# Tuning a minibinder against ThiS

The target is the bacterial sulfur carrier protein ThiS: MTATASSQSLTVQVNGQTHRIAPGCTIAAMLSALGIAPERVAVERNREIVPRSTLGDVAVNEGDAFEIVHFVGGG

The starting minibinder has 78 residues: PPLSNLSKDEIEDIKGVLDMIFKMKKREEPGLSKQEIKDVFMNDIALMKELVAAFFPHVTDEELREVIEEYFAEVLRQ

Predicted starting complex, target first:
């Protein structure tokens, strides 16, 4: 069993806080792992807005910076 | 004109997206004033609508202009 290898995990920023994320996951998977419902947020990755419909298709990369806005009405 | 078609919750959520874009612009061009950023938003409503339509596809240009005015009325008072 490989331990959670910190040398293989990705380091990203989420709302200015550092997080370690499993390699090979999508933004939607990352959000779910953080307890965030992907359908109720707006996501900015690396200074670009990510359309909600593509969150399941965009891979998380080392050094990515995310800003997450939670919708009140749910959109 | 149907300016009341947006609910209070929808207006707040659109303001959240506007705030995200405002912060993006501030990071890219830190020397822009709040008023200059408002002018950028108002001068390119079509682009702003495309960005907002990713989350709120039924927002009209008129509704978006109104929400931008409300958002910046708050931002400029600070």
């Amino acid at each position: 069993m490989t331990a959670t290898a910190s040398s293989q995990s990705l380091t990203v920023q989420v709302n200015g806080q550092t997080h370690r994320i499993a390699p090979g996951c999508t933004i939607a998977a990352m959000l779910s792992a953080l307890g965030i419902a992907p359908e109720r947020v707006a996501v900015e990755r690396n200074r670009e807005i990510v359309p909600r419909s593509t969150l399941g298709d965009v891979a998380v990369n080392e050094g990515d910076a995310f800003e997450i806005v939670h919708f009140v009405g749910g959109g | 004109p149907p300016l009341s078609n947006l609910s209070k919750d929808e207006i707040e959520d659109i303001k959240g997206v506007l705030d995200m874009i405002f912060k993006m612009k501030k990071r890219e061009e830190p020397g822009l004033s709040k008023q200059e950023i408002k002018d950028v938003f108002m001068n390119d409503i079509a682009l702003m609508k495309e960005l907002v339509a990713a989350f709120f596809p039924h927002v009209t240009d008129e509704e978006l202009r109104e929400v931008i005015e409300e958002y910046f009325a708050e931002v400029l008072r600070q």

The site on ThiS includes a strand surface (Ala42 to Glu44, Glu67, Val69), the stretch from Arg47 to Ser53, and the tail from Phe71 to Gly75. The binder meets it with helix 1, helix 3 and the loop after helix 3. All structures and binding effects here are computed predictions, not laboratory measurements. Each variant is compared with its parent, the best design so far.

## 1. Met20Arg+Phe55Trp

Binder Met20, in helix 1, rests on target Ala42, Val43, Glu44, Ile49 and Val69. Binder Phe55, in helix 3, touches target Ala42, Ile49 and Phe71. This variant seems, in the prediction, to bind less strongly than the parent. No reliable pose emerges, perhaps because charge and extra bulk fit poorly on this largely hydrophobic patch.

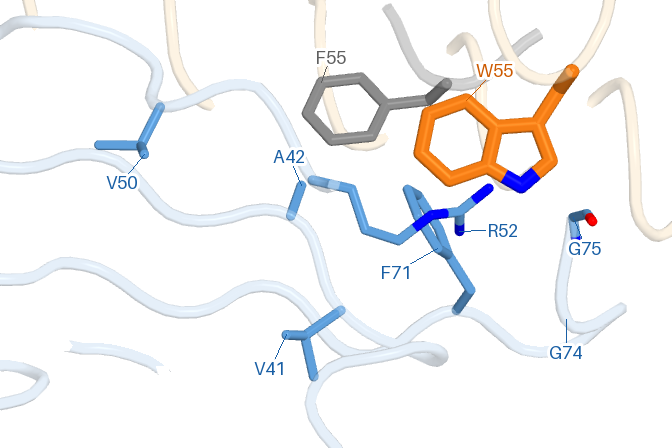
Phe55Trp on the parent's pose, with the old side chain gray, the new one orange, and target residues including Ala42 and Phe71 blue. The close-ups each come from a single predicted structure, whose polar contacts are dashed; the discussion ignores those that don't recur across predictions.

## 2. Pro57Phe

Binder Pro57, in the loop, has no steady target contact. The predicted binding outlook is strongly positive, and this variant becomes the parent. The new ring lies against target Phe71, Gly74 and Gly75, probably exploiting the flat backbone that glycines expose. Binder Ala54 gains a backbone hydrogen bond with target Arg52, while binder Phe55 and Phe56 reach target Val50 and Arg52, respectively. In exchange, binder Met20 leaves target Ile49, and binder Phe56 leaves target Phe71.

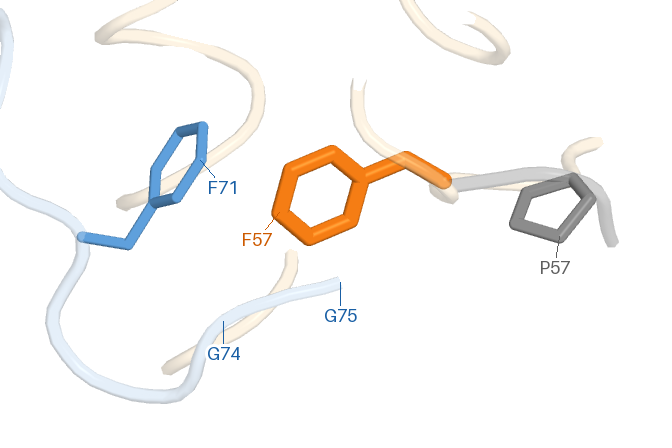
Pro57Phe beside target Phe71, Gly74 and Gly75, with the old binder laid onto the new pose.

## 3. Asp9Asn+Asp13Gln

In helix 1, binder Asp9 touches target Val72. Binder Asp13 meets target Phe71 and Val72 and hydrogen-bonds to the backbone of Val72, Gly73 and Gly74. Evaluated computationally, the pair hurts binding badly. The binder cannot be placed with confidence, suggesting that neutral amides hold the tail less well than carboxylates.

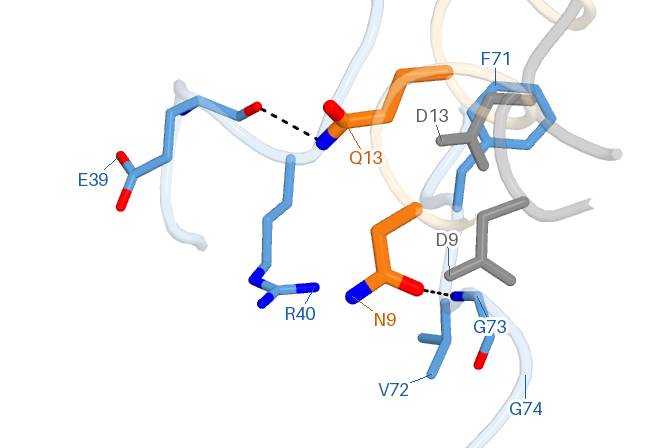
Asp9Asn+Asp13Gln near target Arg40 and Phe71 to Gly74.

## 4. Ala54Leu+Phe57Leu

Binder Ala54, in helix 3, touches target Pro51 and bonds to the Arg52 backbone, while binder Phe57 covers the tail. Our model suggests that these mutations greatly hinder recognition. Binder Leu54 keeps alanine's contacts, but Leu57 misses target Gly74, and binder Met24, Phe55 and Phe56 lose target Glu48, Val50 and Gly75, respectively. Leucine may be a poor substitute for a flat ring, though either mutation could be responsible.

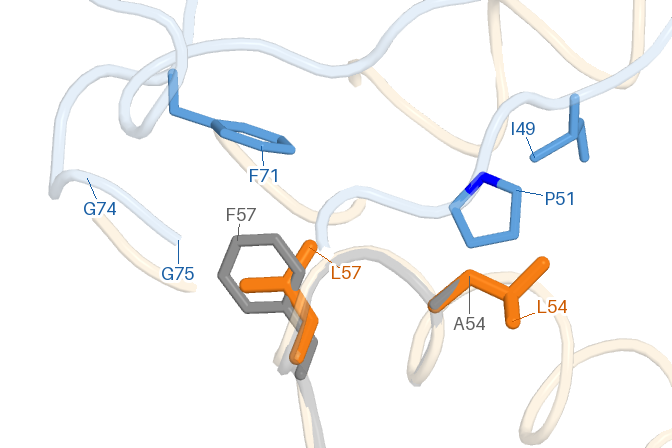
Ala54Leu+Phe57Leu with target Pro51, Phe71, Gly74 and Gly75.

## 5. Arg27Lys

Binder Arg27, in helix 1, forms a salt bridge with target Glu44, close to the like-charged target Arg47. The lysine variant is predicted to bind far less strongly than the parent. Lysine pairs with target Glu67 instead and makes a backbone hydrogen bond with Arg47, while some tail contacts disappear. Positive charge alone appears insufficient, and arginine's longer reach toward Glu44 may matter.

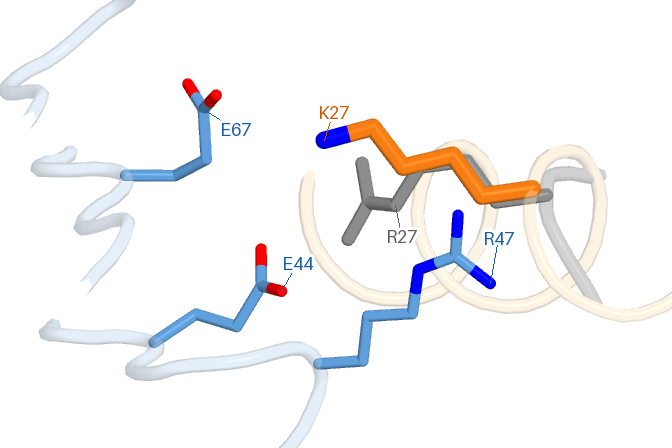
Arg27Lys among target Glu44, Arg47 and Glu67.

## 6. Phe57Asn

Binder Phe57 lies on target Phe71, Gly74 and Gly75. With asparagine, the computed outlook is strongly negative. The small polar side chain finds no lasting partner. Binder Phe56 returns to target Phe71, and the contacts gained with target Val50 and Arg52 in variant 2 vanish. That earlier benefit therefore probably depends on the ring, beyond simply removing proline.

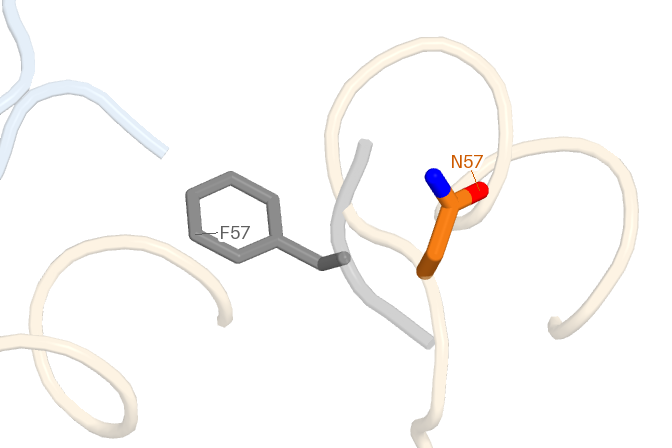
Phe57Asn, with the old binder laid onto the new pose and no target residue near enough to draw.

## 7. Asp13Pro+Met20Ser

Binder Asp13 holds the tail backbone, and binder Met20 covers the target's strands. In the modelled evaluation, this pair hurts binding severely. There is no dependable pose to inspect. Proline can disrupt a helix and lacks the carboxylate, while serine offers little hydrophobic surface, so both are plausible causes.

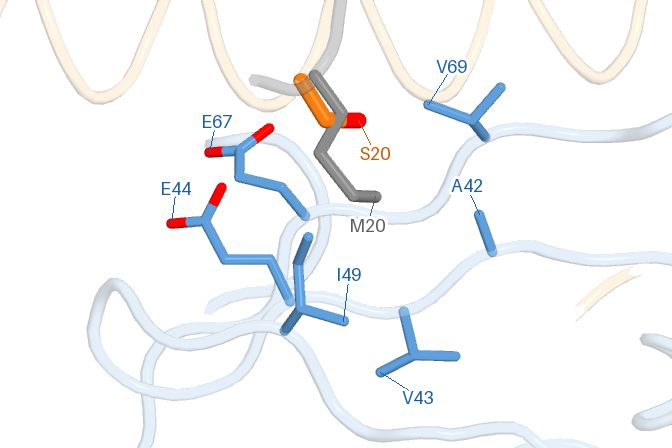
Met20Ser on the parent's pose, facing target Ala42 to Glu44 and Val69.

## 8. Asp9Lys

Binder Asp9 sits against target Val72. Our model suggests that lysine here greatly hinders recognition. This mutation alone leaves the docking uncertain. Such a modest packing contact hardly explains that, so the charge reversal may be the problem, possibly through repulsion from nearby target Arg40.

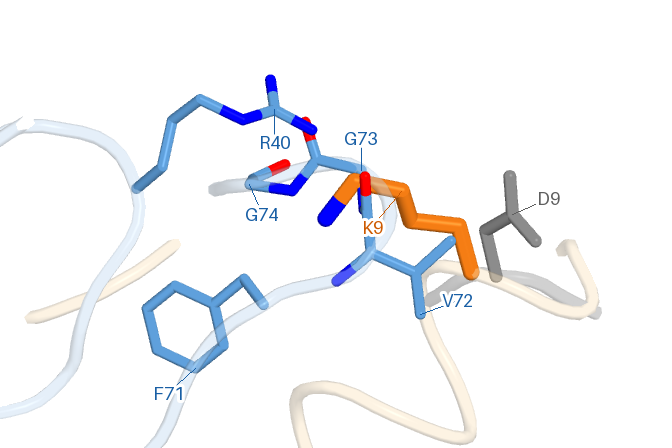
Asp9Lys on the parent's pose, near target Arg40 and Val72.

## 9. Asp9Gln+Arg27Lys

Binder Asp9 touches target Val72, and binder Arg27 pairs with target Glu44. The modelled variant seems to bind far less strongly than the parent. It yields no trustworthy complex. Since Arg27Lys is costly alone, the glutamine's share is unknown.

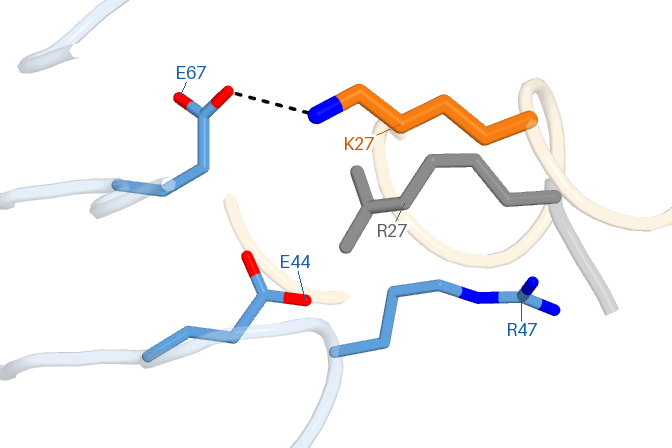
Arg27Lys beside target Glu44, Arg47 and Glu67.

## 10. Glu12Thr+Phe56Tyr

Binder Glu12, in helix 1, only grazes target Val72, while the binder's loop residue Phe56 contacts target Arg52 and Gly75. The predicted outlook is positive, and both mutations join Pro57Phe in the parent. The contacts stay the same, so they do not explain the gain, and neither mutation can be credited alone.

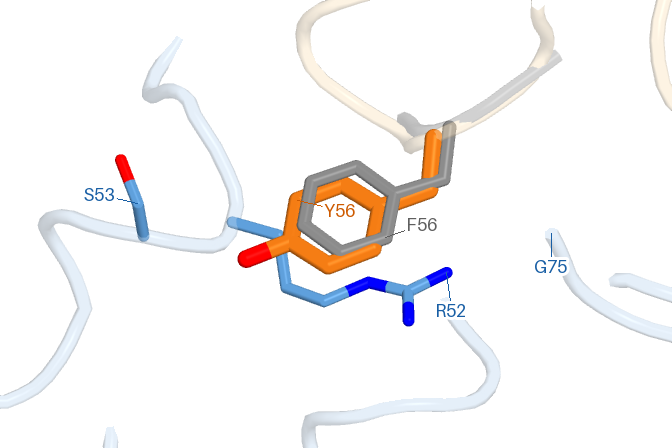
Phe56Tyr with target Arg52, Ser53 and Gly75.

## 11. Met20Tyr+Ala54Tyr

Binder Met20 lies across the target's strands, and binder Ala54 meets target Pro51. When binding is computed, the tyrosines hurt it greatly. No convincing pose remains. Rigid rings may crowd places that accommodate a flexible methionine and a small alanine.

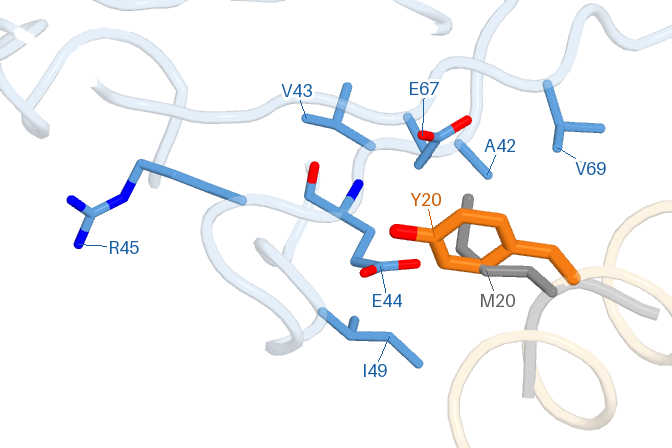
Met20Tyr on the parent's pose, near target Ala42 to Arg45 and Val69.

## 12. Val17Ile+Phe55His

Binder Val17, in helix 1, touches target Phe71. Binder Phe55 contacts target Ala42, Ile49, Val50 and Phe71, with a backbone hydrogen bond to Arg52. Our model suggests that the pair sharply hinders recognition. Isoleucine keeps valine's contact, but histidine retains only target Ala42 and Phe71, while binder Met20 regains target Ile49. The smaller, more polar ring probably fills this patch poorly, although its effect is not isolated.

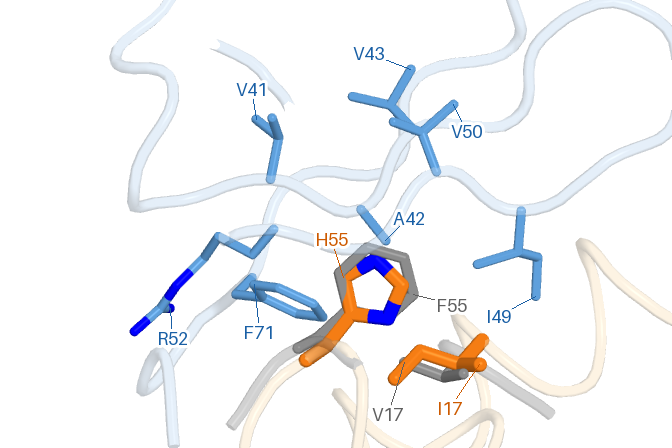
Val17Ile+Phe55His with target Ala42, Ile49, Val50, Arg52 and Phe71.

## 13. Asp13Asn+Ala54Gln

Binder Asp13 bonds to the target backbone from Val72 to Gly74, and binder Ala54 adjoins target Pro51 and Arg52. This variant is expected to bind far less strongly than the parent. Glutamine preserves alanine's contacts, but asparagine bonds only to Val72. Binder Phe55, Tyr56 and Phe57 also lose target Val50, Gly75 and Gly74, respectively. Replacing an acceptor oxygen with a donor amide group plausibly loosens the tail.

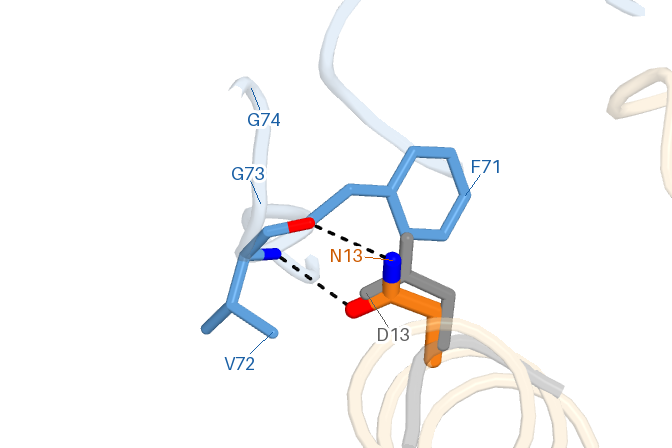
Asp13Asn beside target Phe71 to Gly74.

## 14. Asp13Asn+Phe55His

Binder Asp13 grips the tail, and binder Phe55 occupies the patch around target Ile49. The modelled outlook is strongly negative. Both replacements shed the same contacts as before, and binder Tyr56 and Phe57 lose the terminal glycines. Tail contacts weaken in both variants carrying Asp13Asn, which hints at a role for the carboxylate.

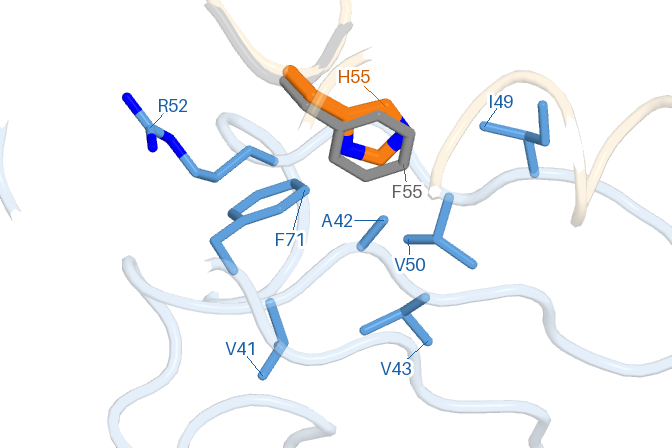
Phe55His among target Ala42, Ile49, Val50 and Phe71.

## 15. Val17Ile+Tyr56Gly

Binder Val17 touches target Phe71, and binder Tyr56 leans on target Arg52 and Gly75. Evaluated by prediction, the pair hurts binding. Isoleucine again keeps its partner, while glycine only brushes those of tyrosine. Lost ring packing or a floppier loop could explain the decline, though isoleucine may contribute.

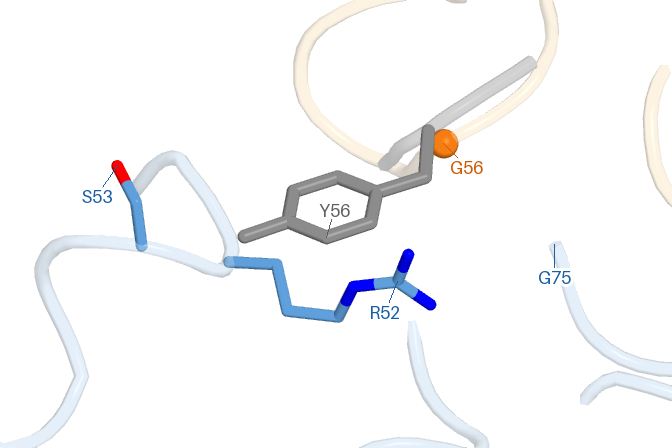
Tyr56Gly near target Arg52, Ser53 and Gly75.

## 16. Met20Trp+Ala54Phe

Binder Met20 contacts target Ala42 to Glu44 and Val69, and binder Ala54 sits against target Pro51. Our model suggests that these mutations greatly hinder recognition. As with the tyrosine pair, no reliable complex forms, pointing to excess bulk at one or both positions.

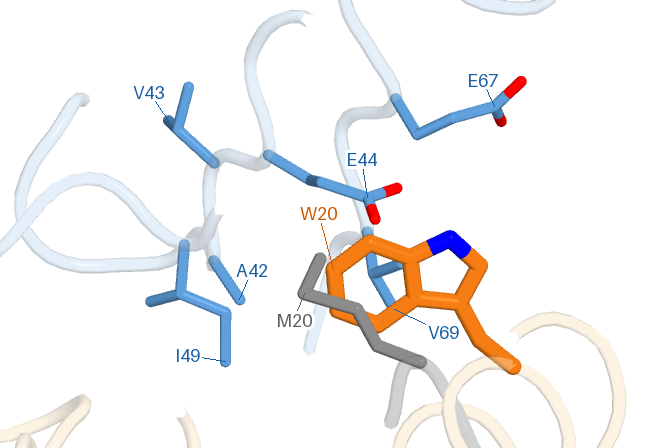
Met20Trp with target Ala42 to Glu44, Ile49, Glu67 and Val69.

## What ThiS wants from a binder

The best design is variant 10, carrying Glu12Thr+Phe56Tyr+Pro57Phe, with a confidently modelled interface and far better predicted binding than the start: PPLSNLSKDEITDIKGVLDMIFKMKKREEPGLSKQEIKDVFMNDIALMKELVAAFYFHVTDEELREVIEEYFAEVLRQ

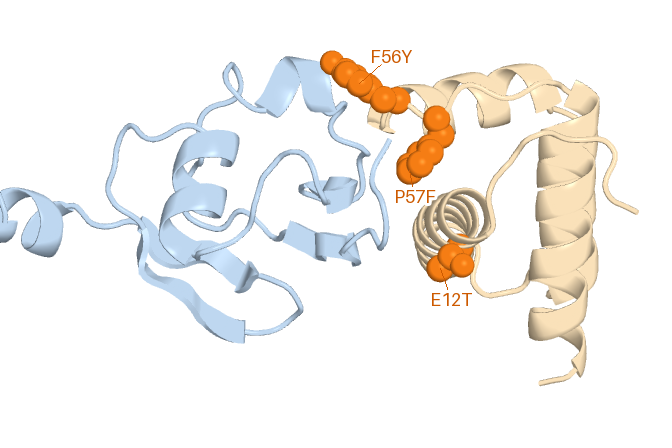
The final complex, with the target pale blue, the binder pale orange and side chains that differ from the start as orange spheres.

The predictions favor a binder that holds the ThiS tail with both rings and carboxylates. Single mutations give the clearest evidence: phenylalanine at binder position 57 beats proline or asparagine, and aspartate at 9 beats lysine. Likewise, arginine at 27, paired with target Glu44, beats lysine.

Paired mutations suggest keeping aspartate at binder position 13 for the tail backbone, flexible hydrophobic methionine at 20 for the strands, small alanine at 54, phenylalanine at 55 and an aromatic ring at 56. Binder Val17 adds hydrophobic packing against target Phe71, as do the untested Ile21, Met24 and Leu51 against target Ile49.

The predictions disfavor combinations that neutralize the aspartates, put bulky rings at binder positions 20 and 54, or bring polar side chains into the hydrophobic center at 20 and 55. Even conservative swaps deserve caution on this surface.